# Nanobody replacements against a Leeuwenhoekiella ACB domain-containing protein

The target is an ACB domain-containing protein from Leeuwenhoekiella.

Target sequence, possibly one domain of the protein: MTKEQLDKEFKAAYEKASATTQALPQDIQLLLYAYYKQGNHKSKIIPIETIKENDLRSAFKYNALIQIKGLSATEAKKEYIKLVAQHIP

Starting nanobody, numbered sequentially and not by an antibody scheme: QVQLVESGGGLVQAGGSLRLSCAASGFTIAFDNMRWYRQAPGKEREWVAAIDDITGKTYYADSVKGRFTISRDNAKNTVYLQMNSLKPEDTAVYYCNVAPDPFFLGRDDYWGQGTQVTVSA

Here is the predicted structure of the unmutated complex.
């Protein structure tokens, strides 16, 4: 798969996920968030001290990003496309 | 509880500068998309600028591009709007906004109370 084809599929998957009204499990939503941000090359580690006390949403997002930080942008795009296809027919 | 409090508005002559601040509480701005909007009398609220949550990439409406700069200080949980080369048409109430998060735990958007910016000729 060429980079151009991957980027087209990644964008299409994002548009499909953005348009859906389907209720997705929270863990799937966190993975979609993390793969999308990792796939855009600009993700960087935010210090845990930045997360405000009692902000569970940010804490969950932080954990999801940390767990996949080893993926390249290319790998993250592929995982995003796969996950959207699996959960958003 | 989510709160957004804008400050830094005021009266300034055309060509001048102002810096707006938006102090956020109840959430972490580093993990949310933060935006500035404005509303002039008798007009619809319009988008001005945005800063992406993780990447920090910035976006601007064409009418302000090159004159306005959105930035943030994650340690202070505060978003800024530096406004340079101000024009009378920039006169408006400026609102800080955090975008909704419909994909993750279902958080709605929130708006600050706004701060008045008045640019005299």
């Amino acid at each position: 798969m060429t980079k151009e084809q991957l980027d087209k599929e990644f964008k299409a998957a994002y548009e499909k996920a953005s348009a859906t009204t389907q209720a997705l499990p929270q863990d799937i939503q966190l993975l979609l968030y993390a793969y999308y941000k990792q796939g855009n090359h600009k993700s960087k580690i935010i210090p845990i001290e930045t997360i405000k006390e009692n902000d569970l949403r940010s804490a969950f997002k932080y954990n999801a990003l940390i767990q996949i930080k080893g993926l390249s942008a290319t790998e993250a795009k592929k995982e995003y496309i796969k996950l959207v296809a699996q959960h958003i027919p | 509880q989510v709160q957004l409090v804008e400050s830094g508005g005021g009266l300034v002559q055309a060509g001048g500068s102002l810096r707006l601040s938006c102090a956020a509480s109840g959430f972490t701005i580093a993990f949310d998309n933060m935006r500035w909007y404005r509303q002039a009398p008798g007009k619809e609220r319009e988008w001005v600028a945005a800063i992406d949550d993780i990447t920090g990439k910035t976006y601007y409406a064409d009418s302000v591009k090159g004159r306005f700069t959105i930035s943030r200080d994650n340690a202070k949980n505060t978003v800024y709007l530096q406004m340079n080369s101000l024009k009378p048409e920039d006169t408006a109430v400026y609102y800080c906004n955090v975008a909704p998060d419909p994909f993750f735990l279902g958080r709605d958007d929130y708006w600050g109370q706004g701060t008045q910016v008045t640019v005299s000729a």

All structures and outcomes below are computed predictions, not measurements, and real binding may differ.

## Trial 1: Thr28→Ile/Gly106→Ile

Given Thr28→Ile/Gly106→Ile, the model expects weaker binding than for the starting design. Thr28, in the binder's CDR1 loop, rests against target Thr50 and Ile51 and hydrogen-bonds to target Asp55 and the Lys52 backbone. Gly106, in CDR3, only grazes target Arg57. The variant cannot be placed on the target with confidence. Loss of the threonine hydroxyl is a plausible cause, but added bulk at position 106 may also contribute.

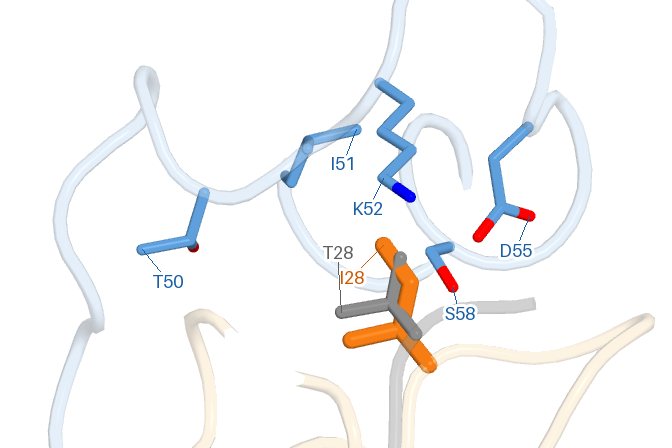
Thr28→Ile, with the old side chain in gray, the new one in orange, and target residues including Thr50, Ile51, Lys52 and Asp55 in blue. The close-ups each come from a single predicted structure, whose polar contacts are dashed; the text follows the consensus of the predictions, so the two can differ.

## Trial 2: Asp53→Trp

Versus the best design so far, still the starting one, Asp53→Trp is predicted to bind worse. Asp53 in CDR2 hydrogen-bonds to target Tyr33 and forms a salt bridge with target Lys37. No reliable binding mode emerges with tryptophan, probably because a large neutral ring cannot reproduce the polar contacts of a small carboxylate.

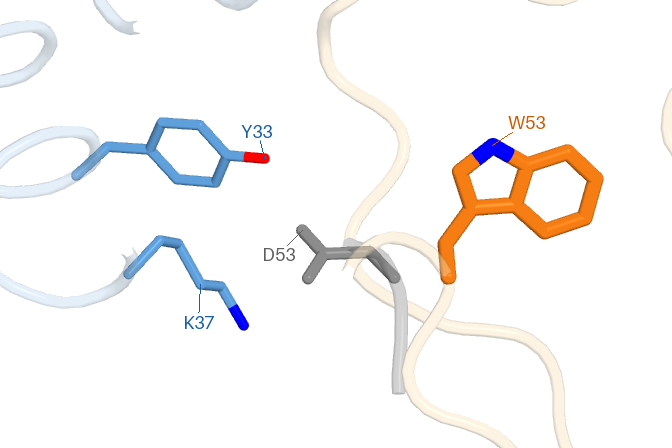
Asp53→Trp, superimposed on the earlier design's pose, beside target Tyr33 and Lys37.

## Trial 3: Pro102→Arg

Carrying Pro102→Arg, the binder forms a predicted interaction that roughly matches that of the best design so far. Pro102 in CDR3 only brushes target Gln29, and the arginine finds no lasting partner. Little is lost or gained at the interface, and the starting design is retained.

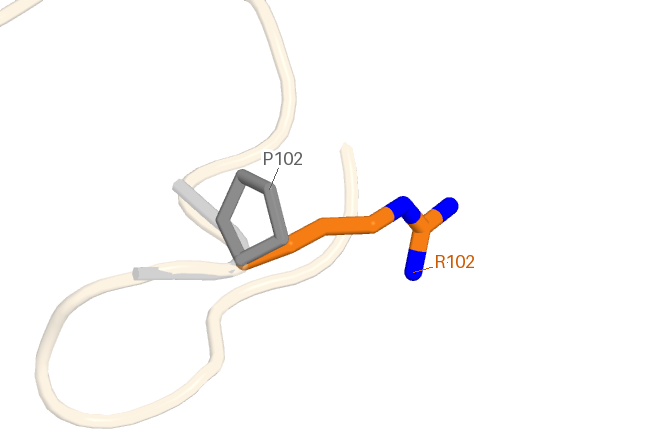
Pro102→Arg, with no target residue close enough to be drawn.

## Trial 4: Ile54→Gln

With Ile54→Gln, the model expects diminished binding. Ile54 in CDR2 lies against target Lys37 and Leu65, whereas the glutamine variant has no dependable placement. Leucine and the hydrocarbon stem of lysine offer a nonpolar surface, which likely suits isoleucine better than a polar amide.

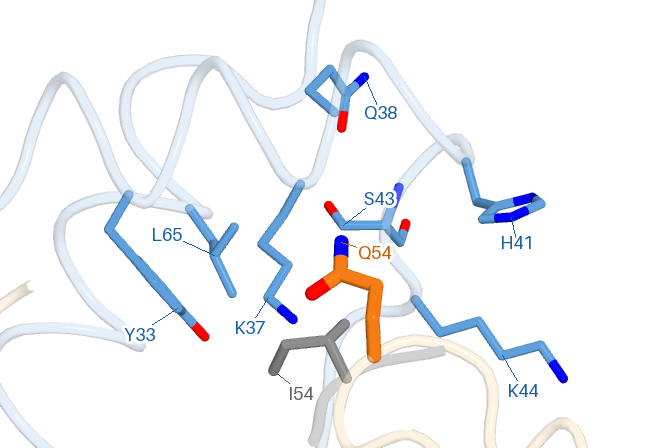
Ile54→Gln among target residues including Tyr33, Lys37 and Leu65.

## Trial 5: Ile54→Val/Pro102→Arg

Compared with the best design so far, Ile54→Val/Pro102→Arg is predicted to bind better. Val54 keeps the contacts with target Lys37 and Leu65 and adds Ile46. Arg102 now hydrogen-bonds to the backbone of target Ser18, where proline only brushed Gln29. Because Pro102→Arg alone makes little difference, the gain seems to require valine, either by itself or together with the arginine. Both replacements are carried forward.

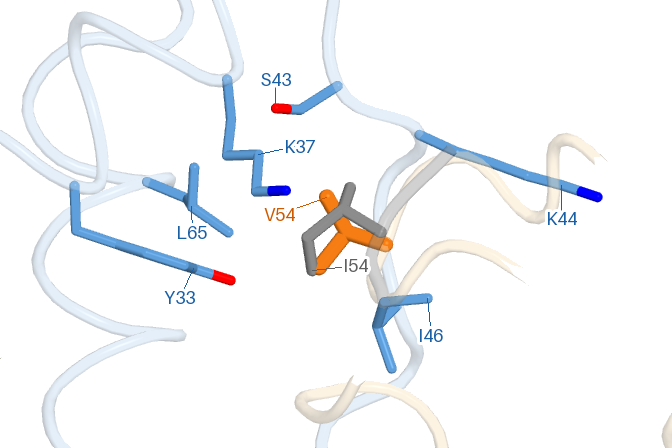
Ile54→Val among target residues including Lys37, Ile46 and Leu65.

## Trial 6: Phe31→Met

With Phe31→Met, the modelled interaction is about as strong as that of the best design so far. Phe31 in CDR1 nestles among target Ile46, Ile51, Ser58, Lys61 and Tyr62, and its backbone hydrogen-bonds to Lys61. Methionine reproduces all of this, although neighboring binder Ala30 loses contact with target Ile46. A large, flexible hydrophobic side chain can apparently stand in for the ring. Phe31 is retained.

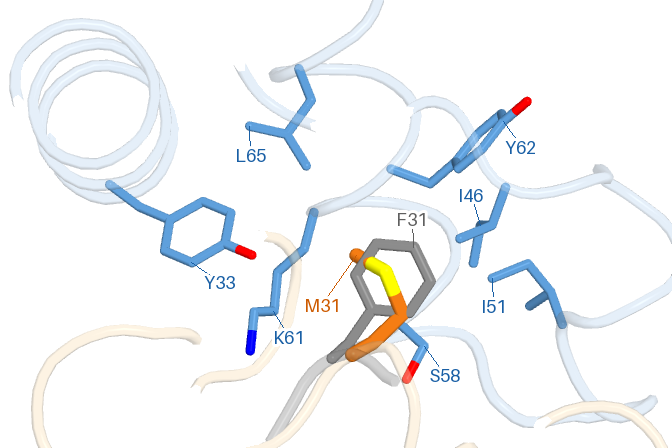
Phe31→Met with target Ile46, Ile51, Ser58, Lys61 and Tyr62.

## Trial 7: Phe103→Leu

Given Phe103→Leu, the model expects improved binding. In the best design so far, Phe103 in CDR3 makes only marginal contact with target Gln29. Leucine settles against target Gln29, Tyr33 and Lys61, and its backbone hydrogen-bonds to Arg57. The branched aliphatic side chain may let the loop sit closer to these helical residues. Leu103 is carried forward.

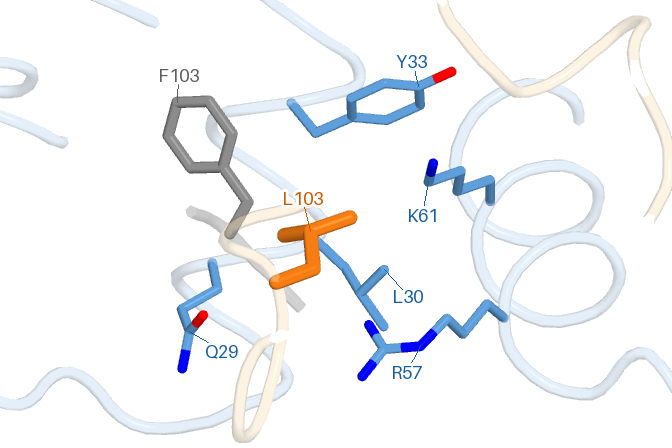
Phe103→Leu with target Gln29, Leu30, Tyr33, Arg57 and Lys61.

## Trial 8: Thr28→Leu/Asn33→Glu

Versus the best design so far, Thr28→Leu/Asn33→Glu is predicted to bind far worse. Leucine lacks the hydroxyl that Thr28 offers to target Asp55 and the Lys52 backbone, while binder Asn33 in CDR1 only skims target Lys37. The model finds no convincing complex. As in trial 1, a hydrophobic residue at position 28 accompanies a loss, but the second replacement again prevents assigning the cause.

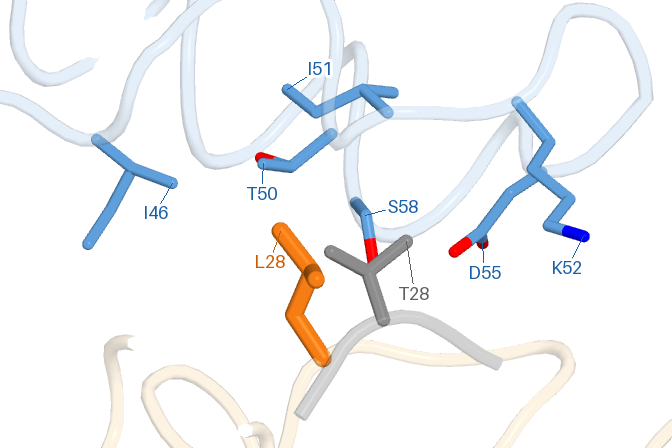
Thr28→Leu near target Thr50, Ile51, Lys52 and Asp55.

## Trial 9: Asp101→Ile

Carrying Asp101→Ile, the binder forms a far weaker predicted interaction than the best design so far. Asp101 in CDR3 makes salt bridges with both target Arg57 and Lys61, and the variant's position on the target is uncertain. Isoleucine can pair with neither charge, which suggests that this double bridge is a principal anchor.

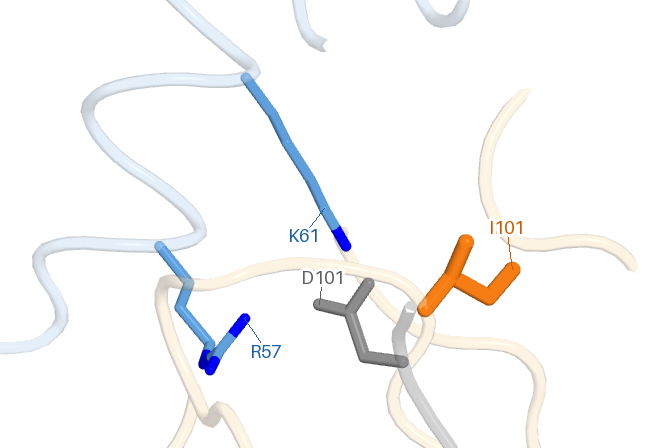
Asp101→Ile, laid onto the earlier design's pose, beside target Arg57 and Lys61.

## Trial 10: Leu103→Glu

With Leu103→Glu, the model expects greatly diminished binding. Leu103 fits against target Gln29, Tyr33 and Lys61, whereas the glutamate variant yields no trustworthy arrangement. Although basic target residues are nearby, this spot seems to call for nonpolar packing, and partly burying a carboxylate there would be costly.

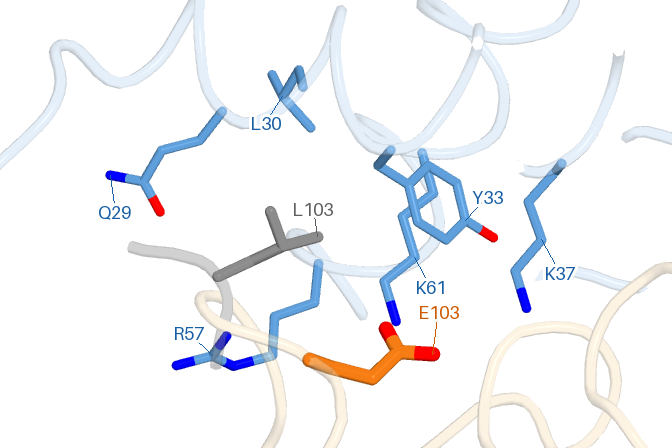
Leu103→Glu, superimposed on the earlier design's pose, with target Gln29, Tyr33, Arg57 and Lys61.

## Trial 11: Thr55→Asp

Relative to the best design so far, Thr55→Asp is predicted to bind better. Binder Thr55 in CDR2 leans on target His41. The aspartate gives up that contact and lightly touches target Lys37 and Lys44, while binder Asp53 gains a backbone hydrogen bond to Lys37. That bond and longer-range attraction to the lysines may account for the improvement. The replacement is carried forward.

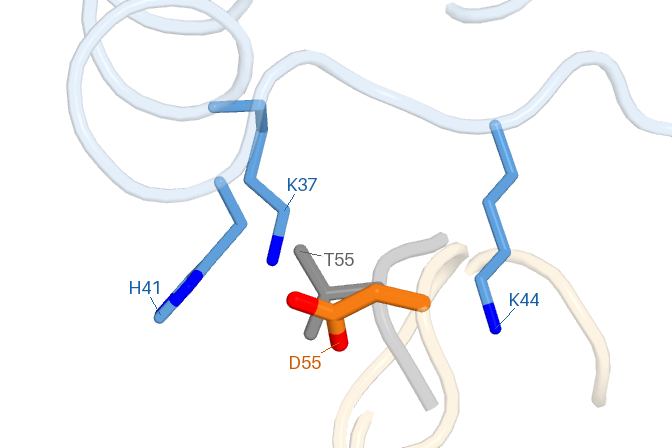
Thr55→Asp near target Lys37, His41 and Lys44.

## Trial 12: Asp109→Glu

With Asp109→Glu, the computed interaction is about equal to that of the best design so far. Neither residue at this CDR3 position keeps in contact with the target, so lengthening the side chain while preserving its charge presumably matters little. Asp109 stays.

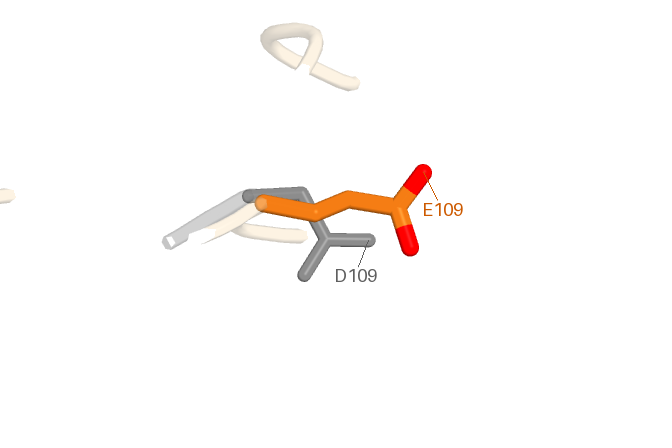
Asp109→Glu, with no target residue near enough to show.

## Trial 13: Phe31→Asp

Given Phe31→Asp, the model expects much weaker binding. Phe31 occupies the largely hydrophobic patch around target Ile46, Ile51 and Tyr62, and the variant cannot be positioned reliably. Unlike methionine, aspartate is short and charged, so it probably leaves the patch unfilled while bringing a carboxylate into nonpolar surroundings.

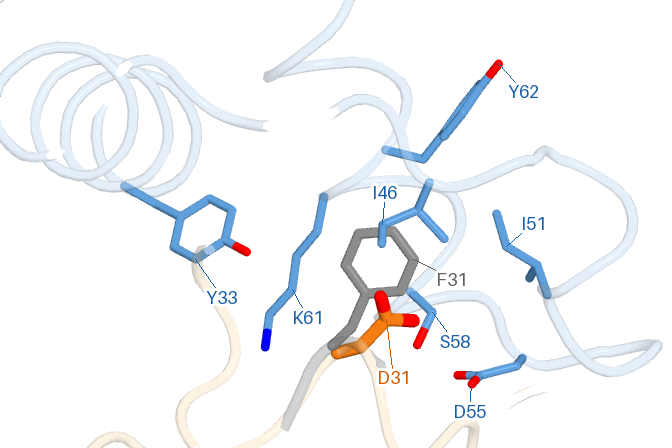
Phe31→Asp, laid onto the earlier design's pose, with target Ile46, Ile51, Lys61 and Tyr62.

## Trial 14: Leu103→Tyr

Versus the best design so far, Leu103→Tyr is predicted to bind about equally well. Leu103 here contacts target Gln29, Leu30, Tyr33 and Lys61, while tyrosine rests on Tyr33 alone. The contacts do not explain the tie, but it argues against a simple size limit as the reason leucine outperforms phenylalanine. Leu103 is retained.

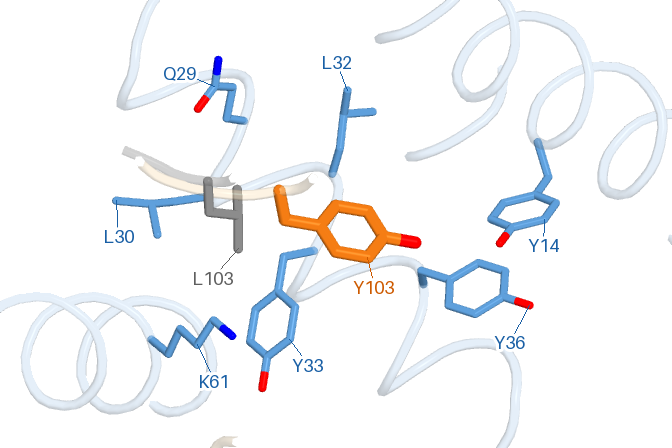
Leu103→Tyr among target residues including Gln29, Leu30, Tyr33 and Lys61.

## Trial 15: Asp55→Pro

Carrying Asp55→Pro, the binder forms a modelled interaction far weaker than that of the best design so far. Proline exchanges light contacts with target Lys37 and Lys44 for packing against His41. Binder Val54 shifts from target Leu65 to Ile46, and binder Leu105 picks up target Phe60. These changes alone do not explain so large a loss. Removing the negative charge and constraining the CDR2 backbone may both contribute.

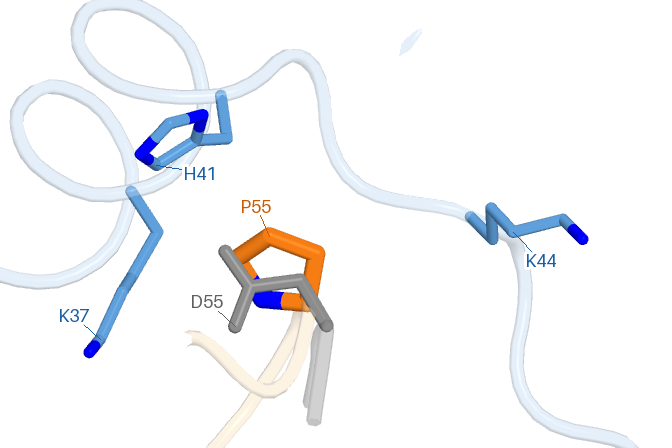
Binder Asp55→Pro near target Lys37, His41 and Lys44.

## Trial 16: Phe27→Tyr

With Phe27→Tyr, the model expects sharply diminished binding. Phe27 in CDR1 only grazes target Lys52 and Asp55, yet adding a hydroxyl leaves the complex poorly defined. The target contacts offer no clear explanation. One possibility is that Phe27 supports the loop shape that presents Thr28 and Phe31.

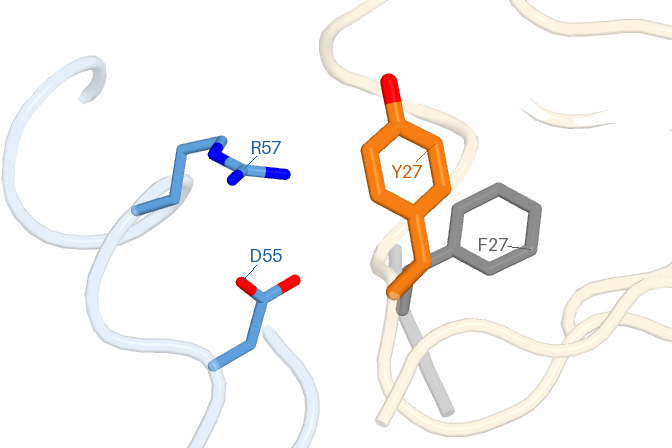
Phe27→Tyr near target Asp55 and Arg57.

## Trial 17: Arg102→Glu

Compared with the best design so far, Arg102→Glu is predicted to bind far worse. In this comparison both residues merely brush target Gln29, so direct contacts do not account for the difference. Since proline and arginine fare alike in trial 3, the negative charge may be the problem, perhaps by disturbing CDR3 next to binder Asp101.

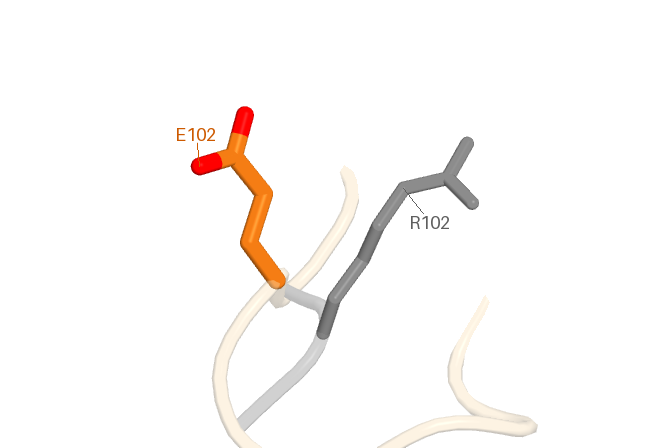
Arg102→Glu, with no target residue close enough to appear.

## Trial 18: Asp32→Asn

With Asp32→Asn, the predicted interaction is stronger than that of the best design so far. Asp32 in CDR1 forms a salt bridge with target Arg57, whereas asparagine only lightly touches target Ser58 and Lys61. The gain is not evident from these contacts. Binder Asp101 already pairs with Arg57, so a second carboxylate may cost more in desolvation and repulsion than it returns. Asn32 is carried forward.

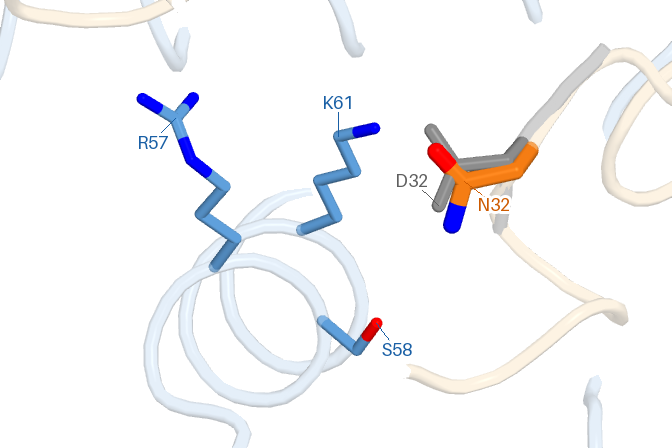
Asp32→Asn with target Arg57, Ser58 and Lys61.

## Trial 19: Phe31→Gly

Given Phe31→Gly, the model expects greatly reduced binding. Glycine removes the side chain that sits among target Ile46, Ile51, Ser58, Lys61 and Tyr62, and no credible binding mode remains. It may also loosen the loop. Together with the methionine and aspartate results, this suggests that position 31 needs hydrophobic bulk.

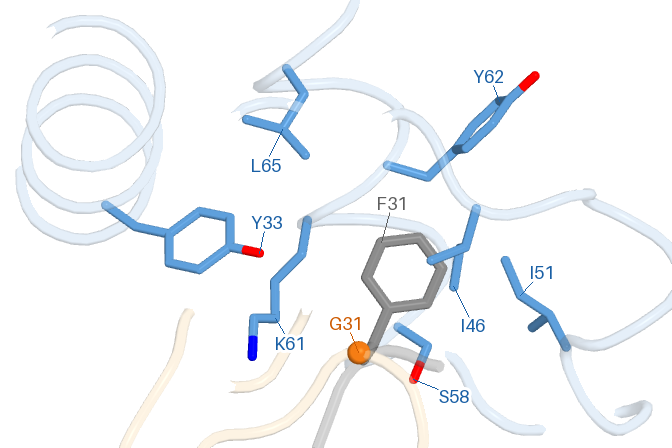
Phe31→Gly with target Ile46, Ile51, Ser58, Lys61 and Tyr62.

## The design with Asp32→Asn/Ile54→Val/Thr55→Asp/Pro102→Arg/Phe103→Leu

The best design overall carries these five replacements and is predicted to bind far better than the starting nanobody, with a confidently modelled interface.

Final sequence: QVQLVESGGGLVQAGGSLRLSCAASGFTIAFNNMRWYRQAPGKEREWVAAIDDVDGKTYYADSVKGRFTISRDNAKNTVYLQMNSLKPEDTAVYYCNVAPDRLFLGRDDYWGQGTQVTVSA

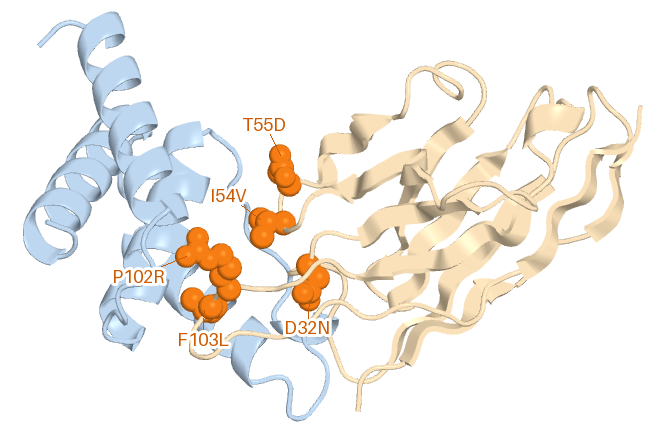
The whole final complex, with the target in pale blue, the binder in pale orange and the side chains that differ from the start as orange spheres.

## What the predictions favor against this target

In CDR1, the predictions favor a large hydrophobic residue at position 31, phenylalanine or methionine, against target Ile46, Ile51 and Tyr62. Thr28 supplies hydrogen bonds to target Lys52 and Asp55 and appears worth keeping, although it is never replaced alone. Neutral asparagine is preferred to aspartate at position 32.

In CDR2, they favor acidic residues around a hydrophobic one, facing a lysine-rich part of the target. In the final model, binder Asp52 pairs with target Lys42, which binder Asp55 also contacts, and binder Asp53 engages target Tyr33 and Lys37. Between these acids, Val54 lies against target Lys37, Ser43, Lys44 and Leu65.

In CDR3, they favor Asp101 bridging target Arg57 and Lys61, and an uncharged packing residue at position 103, where leucine and tyrosine fare alike. Arg102, adopted together with Val54, reaches the backbone of target Ser18 and Thr20 in the final model, though its contacts vary between designs. Phe104, which is not varied, covers target Gln26, Leu30 and Phe60, and the Gly106 backbone hydrogen-bonds to target Arg57.

The predictions disfavor hydrophobic residues in place of binder Asp53 or Asp101, as well as tyrosine at 27, glycine at 31, glutamine at 54 and proline at 55. Although the site is rich in basic residues, added negative charge is favored only at position 55 among the positions tried. At 31, 102 and 103 it is expected to weaken binding greatly.